# Mutating a nanobody against the MTTase N-terminal domain

The target is the MTTase N-terminal domain of tRNA-2-methylthio-N(6)-dimethylallyladenosine synthase from Thermosynechococcus vestitus.

Target sequence: RRYYITTFGCQMNKADSERMAGILEAMGLELAAEPDEADVLLYNTCTIRDNAEQKLYSYLGRQAKRKHQDPNLTLIVAGCVAQQEGEQLLRRVPEVDLVMGPQYANRLGELLEQVWN

Starting nanobody (VHH) sequence: EVQLVESGGGVVQPGGSLRLSCAASGFTVSEYVMYWYRQAAGIERELIAYIIPEGTKFYVDSVKGRFTISRDNSENTMYLQMNSLRAEDTGLYYCARENIDPPPPFVYIHRIDHWGQGTLVTVSS

This is the structural model for those sequences.
């Protein structure tokens, strides 16, 4: 399996993305060259500005469409926008599998196993 | 408590139309993401369409322009209008409802937890 992390925002968010990448690689996943080659696709979000949220939903819409052709795709939204939107994000984009706040970055492995089981 | 009952399946010729119904009880249809799936023999269920609580609808490419999802909140029922039916539309059609796993704070896992028993659609000469 391959992963890709798209990081929106600040330096703290980049540090969380690096930590999550390490967790995914410890689980045996390899970094994909592009988002479209990933089996696990994570959007790590830090900003709450309207344009950043619109970009997130635009990216999610495209990946939701791809997931209908590839049901093995796992979609994850993490970070501050994930925390702010909460379960509403899942109702707007039902193809997303996991929404998690930034305090859960270290527990990504446990959560991902719950998604897959 | 939660029940989904599909009806309206049958045998039609290619080019024909059918309207499927999904009668719901134990919950309000307009409060959840609701789905139509279909399953051909020997294949896994495939998503066809969904409607979210806000009312936005989604269709997979193979049915766009031919199928219409809708709901009637006064009857607590979801519908699938199927037009221009083709042989490859043959299968067992299910309605389903979403669930979001009970929350720890700020973690949400999305699943489909309730399925009907299905209604058979056969498109054949």
């Amino acid at each position: 399996r391959r992963y890709y992390i798209t990081t929106f925002g600040c330096q703290m968010n980049k540090a969380d993305s690096e930590r999550m990448a390490g967790i995914l690689e410890a689980m045996g996943l390899e970094l994909a060259a592009e988002p479209d080659e990933a089996d696990v696709l994570l959007y790590n979000t830090c900003t709450i500005r309207d344009n950043a949220e619109q970009k997130l939903y635009s990216y999610l819409g495209r990946q939701a469409k791809r997931k209908h052709q590839d049901p093995n795709l796992t979609l994850i939204v993490a970070g501050c926008v994930a925390q702010q939107e909460g379960e509403q994000l899942l109702r707007r984009v039902p193809e997303v599998d996991l929404v998690m706040g930034p305090q859960y970055a270290n527990r990504l492995g446990e959560l991902l196993e719950q998604v897959w089981n | 408590e939660v029940q989904l009952v599909e009806s309206g399946g049958g045998v039609v010729q290619p080019g024909g139309s059918l309207r499927l119904s999904c009668a719901a009880s134990g919950f309000t249809v307009s409060e959840y993401v609701m789905y139509w799936y279909r399953q051909a023999a020997g294949i896994e269920r495939e998503l066809i369409a969904y409607i979210i609580p806000e009312g936005t609808k989604f269709y997979v490419d193979s049915v766009k322009g031919r199928f219409t999802i809708s709901r009637d909140n006064s009857e607590n029922t979801m519908y699938l209008q199927m037009n221009s039916l083709r042989a490859e539309d043959t299968g067992l059609y299910y309605c389903a409802r979403e669930n979001i796993d009970p929350p720890p704070p700020f973690v949400y896992i999305h699943r489909i937890d309730h399925w009907g028993q299905g209604t058979l659609v056969t498109v054949s000469s």

Residues are numbered sequentially along each chain, not by an antibody scheme. Every structure and change in binding described here is a computed prediction rather than a measurement.

The site includes a target strand around Val99, its flanking loops and the neighboring helices. The binder's CDR3 runs along this stretch, with Phe106, Tyr108 and His110 pairing backbone to backbone with target Gly101, Val99 and Asp97, respectively. Target Leu90 and Pro94 offer nonpolar surface beside the charged Glu87 and Arg91. CDR1 and CDR2 gather around target Arg91 and Pro94, and CDR2 also reaches target His68 and Glu95.

Each mutant is built on and compared with the template, meaning the best design so far.

## Phe106 to Asn

Changing binder Phe106 to Asn in CDR3 is predicted to improve binding slightly. Both residues rest against target Gln83 and form a backbone hydrogen bond with target Gly101. A small amide may suit that polar neighborhood, but the unchanged contacts do not explain the gain. This mutant becomes the template.

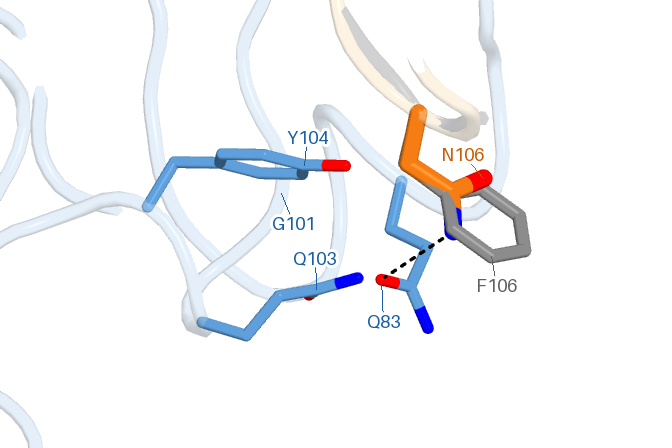
Phe106 to Asn near target Gln83 and Gly101, with the old side chain gray, the new one orange and target residues blue. Dashes in these pictures mark polar contacts in a single prediction; some don't hold up in repeat predictions, and the text doesn't count them.

## His110 to Arg

Mutating binder His110 to Arg in CDR3 is expected to hurt binding severely. The histidine lies against target Leu90, Pro94 and Asp97, hydrogen bonding to the backbone of the latter two. The mutant cannot be placed reliably on the target, so its contacts are unknown. Plausibly, a long cationic chain fits poorly where a compact ring sits. His110 stays.

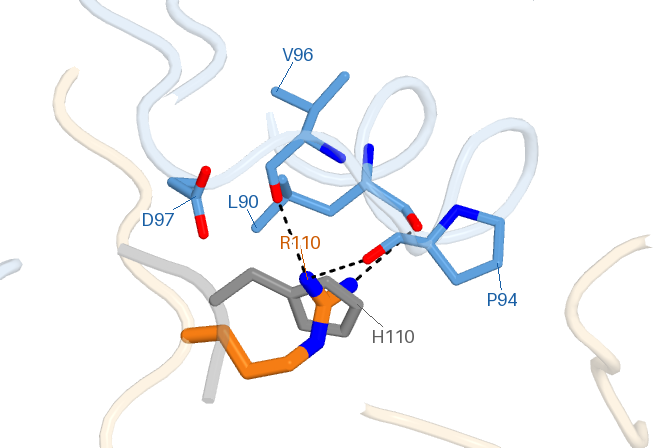
His110 to Arg beside target Leu90, Pro94, Val96 and Asp97.

## Phe58 to Tyr, Glu98 to Met, Pro104 to Asp and Asn106 to Asp

Together, the binder mutations Phe58 to Tyr, Glu98 to Met, Pro104 to Asp and Asn106 to Asp are predicted to improve binding greatly. In CDR2, Phe58 has no lasting contact in the template, whereas Tyr58, with its added hydroxyl, touches and hydrogen bonds to target His68. In CDR3, Met98 trades the glutamate's salt bridge with target Arg91 for nonpolar contact with target Leu90 and Pro94.

Binder Asp104 stays against target Tyr104 and adds a salt bridge to target Arg107. Binder Asp106 keeps the asparagine's contacts and gains hydrogen bonds to target Gln83 and Gln103. Elsewhere, binder Pro53 leaves target Arg91, and binder His110 no longer rests on target Pro94.

Each mutation makes chemical sense, but this mutant cannot show which deserves the credit. All four enter the template.

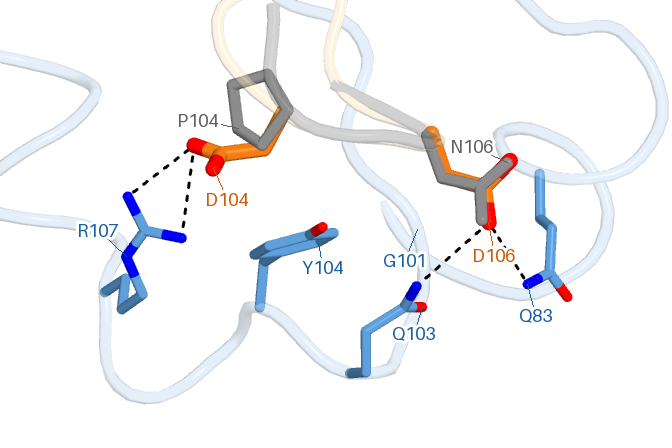
Asn106 to Asp and Pro104 to Asp with target Gln83, Gln103, Tyr104 and Arg107.

## Met98 to Asp, Asp104 to Glu, Asp106 to Gly and His110 to Arg

Combining Met98 to Asp, Asp104 to Glu, Asp106 to Gly and His110 to Arg in the binder's CDR3 is predicted to impair binding. Asp98 gives up target Leu90 and Pro94 and only grazes target Arg91. Glu104 preserves the contacts of the aspartate it replaces, while Gly106, lacking a side chain, retains only the backbone bond to target Gly101. Arg110 hydrogen bonds to the backbone of target Pro94 but loses target Leu90 and Asp97.

New contacts from CDR1 and CDR2 to target Arg91 and Arg92 apparently do not compensate. Arg110 is a suspect, given its effect alone, but the other mutations may contribute. None is kept.

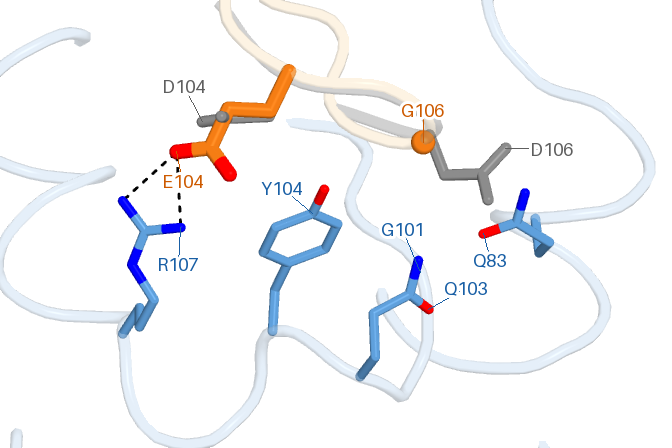
Asp106 to Gly and Asp104 to Glu with target Gln83, Gly101, Tyr104 and Arg107.

## Tyr108 to Trp

Predicted binding is about the same after changing binder Tyr108 to Trp. Either ring at this CDR3 position lies against target Gly86, Glu87 and Val99, and the backbone pairing persists. Binder Met98 gains contact with target Arg91, and binder His110 with target Pro94, without evident benefit. The site seems to accept either aromatic, and the template retains Tyr108.

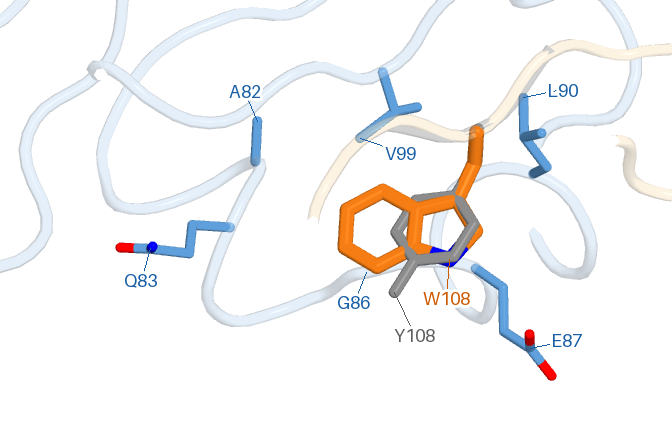
Tyr108 to Trp among target Gly86, Glu87, Leu90 and Val99.

## Asn99 to Thr

The binder mutation Asn99 to Thr is expected to help binding slightly. Neither residue holds a contact with the target, although binder His110 regains its seat on target Pro94. The branched threonine might influence the shape of CDR3, but that is an inference, and the same His110 contact brings no gain in the Trp108 mutant. Thr99 is carried forward.

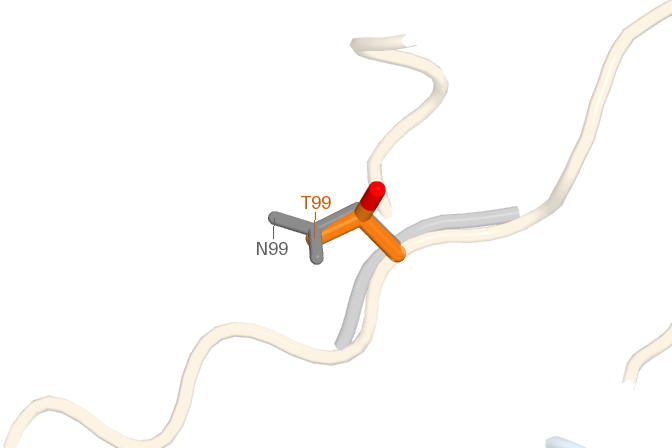
Asn99 to Thr, with no target residue near enough to be drawn.

## Met98 to Ile

Changing binder Met98 to Ile is predicted to impair binding greatly. In the current template, methionine reaches target Leu90 and Arg91, whereas isoleucine makes no stable contact. Binder Val33 also loses target Arg91, binder Tyr35 loses target Pro94, and binder Tyr58 loses its hydrogen bond to target His68, although other contacts form at target His68 and Gln69.

Hydrophobicity alone appears insufficient. Methionine's long, flexible chain probably reaches a surface that the shorter, branched isoleucine cannot. Met98 remains.

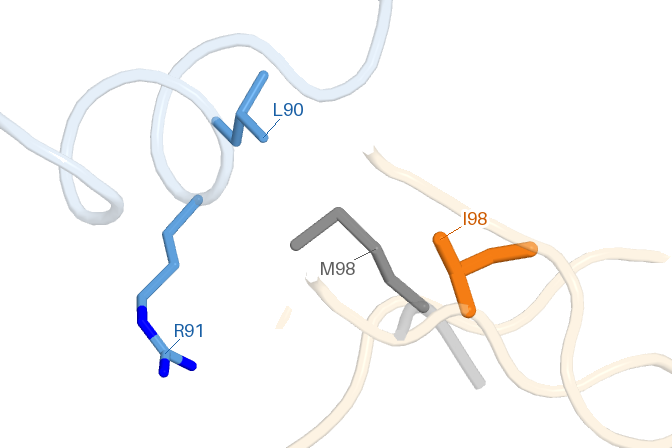
Met98 to Ile near target Leu90 and Arg91.

## Ile100 to Arg

Mutating binder Ile100 to Arg in CDR3 leaves predicted binding essentially unchanged. Isoleucine touches target Glu87, Leu90 and Arg91. Arginine forms a salt bridge with target Glu87, but gives up the other packing and brings its positive charge near target Arg91. These effects, along with shifts elsewhere, may cancel. The template keeps Ile100.

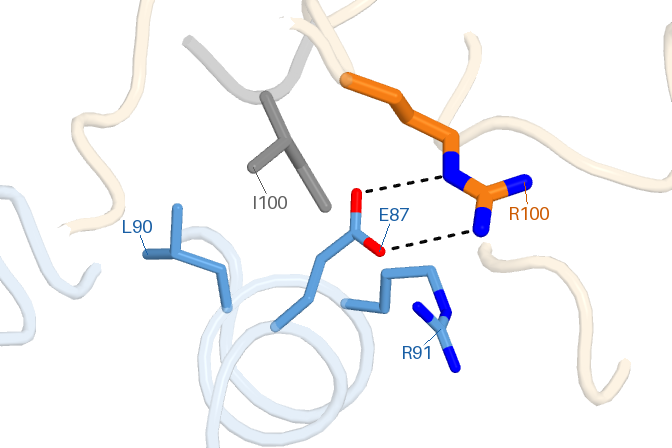
Ile100 to Arg beside target Glu87, Leu90 and Arg91.

## Asp104 to Met

The binder mutation Asp104 to Met is expected neither to help nor to hurt. The salt bridge to target Arg107 disappears, and methionine instead lies along target Tyr104, Arg107 and Leu111. Broader packing may substitute for the charge pair, which appears dispensable. Asp104 stays.

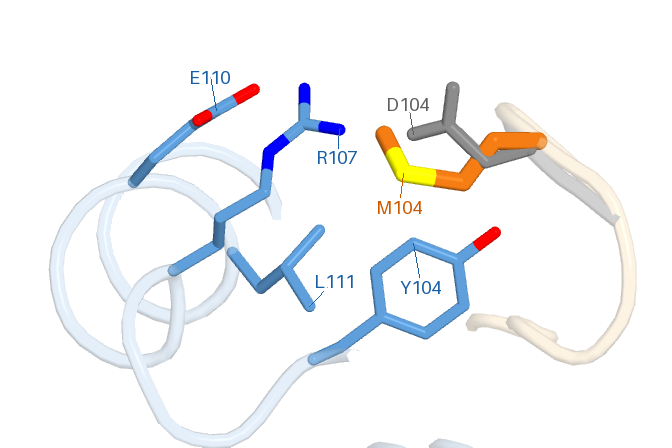
Asp104 to Met with target Tyr104, Arg107 and Leu111.

## Asp106 to Phe

Changing binder Asp106 to Phe, the starting residue, makes little difference to predicted binding. The hydrogen bonds to target Gln83 and Gln103 go, while contact with target Gln83 and the backbone bond to target Gly101 survive. This suggests that the aspartate's extra bonds are not the main source of the earlier large gain. Asp106 is retained.

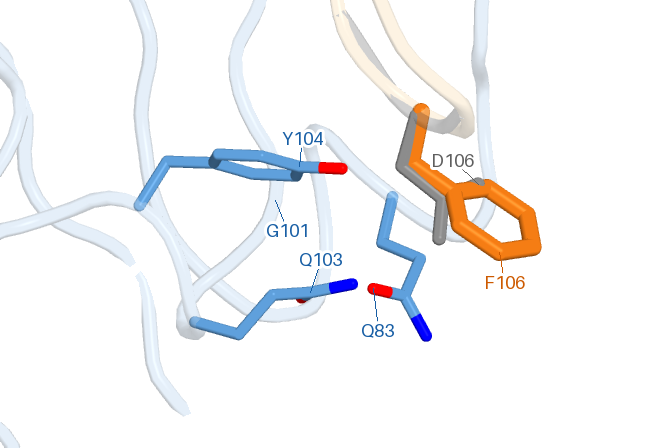
Asp106 to Phe near target Gln83, Gly101 and Gln103.

## Ile52 to Gln

With binder Ile52 to Gln in CDR2, predicted binding holds level. Nonpolar contact with target Pro94 gives way to a hydrogen bond with the backbone of target Arg91. The binder's framework gains contacts with target His68 and Lys65, while binder Val33 loses target Arg91 and binder Met98 loses target Leu90. The exchange looks even, and Ile52 stays.

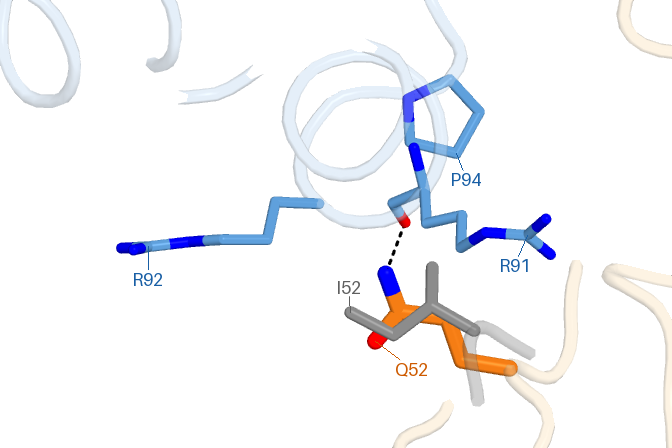
Ile52 to Gln beside target Arg91, Arg92 and Pro94.

## Ile109 to Met

Mutating binder Ile109 to Met in CDR3 has no clear predicted effect. Methionine keeps contact with target Gln114 and Val115 and extends to target Leu98 and Leu111. Next door, binder His110 loses its backbone pairing with target Asp97 and bonds to the backbone of target Val96. Such rearrangement may offset the added packing. Ile109 remains.

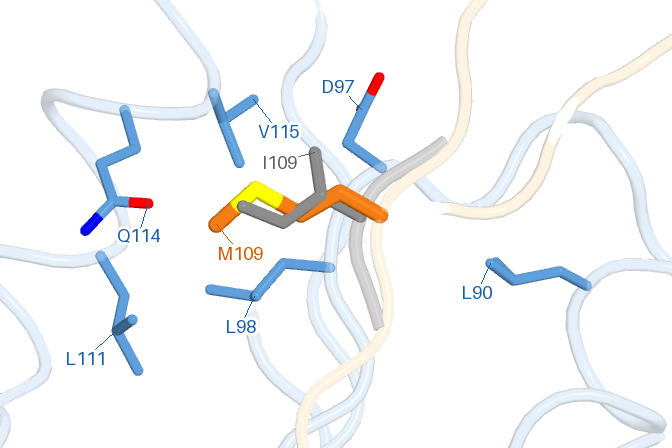
Ile109 to Met among target Leu98, Leu111, Gln114 and Val115.

## Arg111 to Gln

The binder mutation Arg111 to Gln in CDR3 is expected to hurt binding. Arginine hydrogen bonds to the backbone of target Gln114, near the end of a helix, while glutamine finds no lasting partner. Binder His110 also slips off target Pro94. The shorter, neutral side chain probably lacks the reach or charge this spot favors, and Arg111 stays.

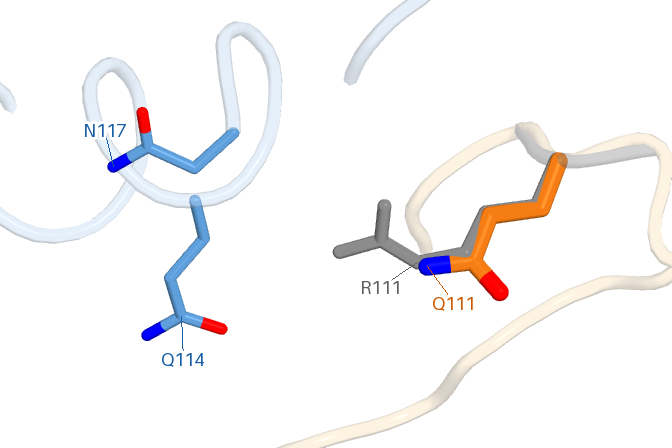
Arg111 to Gln near target Gln114 and Asn117.

## Pro105 to Tyr

Changing binder Pro105 to Tyr in CDR3 is predicted to leave binding much as it is. Both residues hydrogen bond to target Tyr104 through their own backbone, which may explain the tolerance. Binder Tyr35 and His110 lose contacts with target Pro94, while binder Glu31 gains a backbone hydrogen bond to target Arg91. Pro105 is kept.

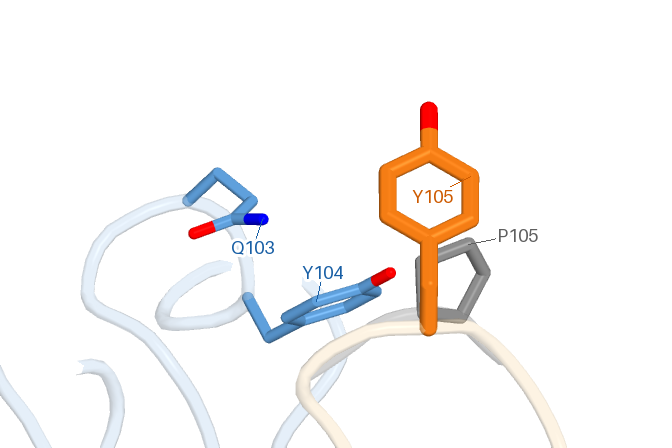
Pro105 to Tyr beside target Gln103 and Tyr104.

## The final design and what the target favors

The best design carries Phe58 to Tyr, Glu98 to Met, Asn99 to Thr, Pro104 to Asp and Phe106 to Asp. It is predicted to bind far better than the starting nanobody, with a confidently modelled interface.

Final sequence: EVQLVESGGGVVQPGGSLRLSCAASGFTVSEYVMYWYRQAAGIERELIAYIIPEGTKYYVDSVKGRFTISRDNSENTMYLQMNSLRAEDTGLYYCARMTIDPPDPDVYIHRIDHWGQGTLVTVSS

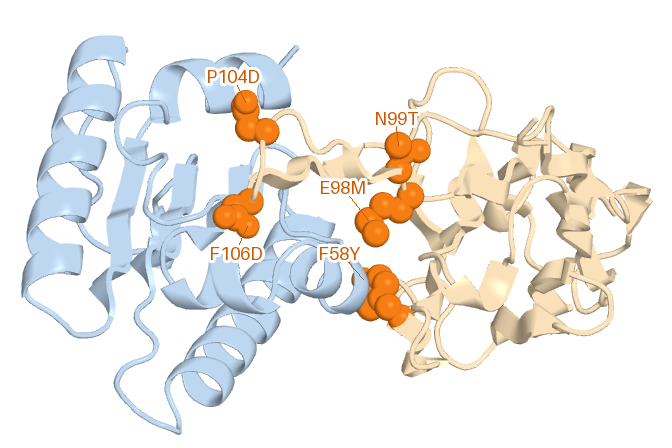
The whole final complex, with the target pale blue, the binder pale orange and side chains that differ from the start as orange spheres.

The predictions favor a CDR3 that pairs its backbone with the target through binder positions 106, 108 and 110. The clearest side-chain preferences in the binder are a flexible, nonpolar methionine at 98, a compact histidine at 110 and an arginine at 111 that reaches the target backbone. Threonine at 99 adds a little. Binder Tyr58 meets target His68, though its contribution is never isolated, and binder Val33, Tyr35 and Tyr50 cover target Pro94 but are untested.

The binder has more freedom elsewhere: Tyr or Trp at 108, Ile or Met at 109, and either polar or nonpolar options at 52, 100, 104, 105 and 106. The predictions argue against Ile at 98, Arg at 110 and Gln at 111, and against assuming that a new salt bridge or broader packing will help when it displaces existing contacts.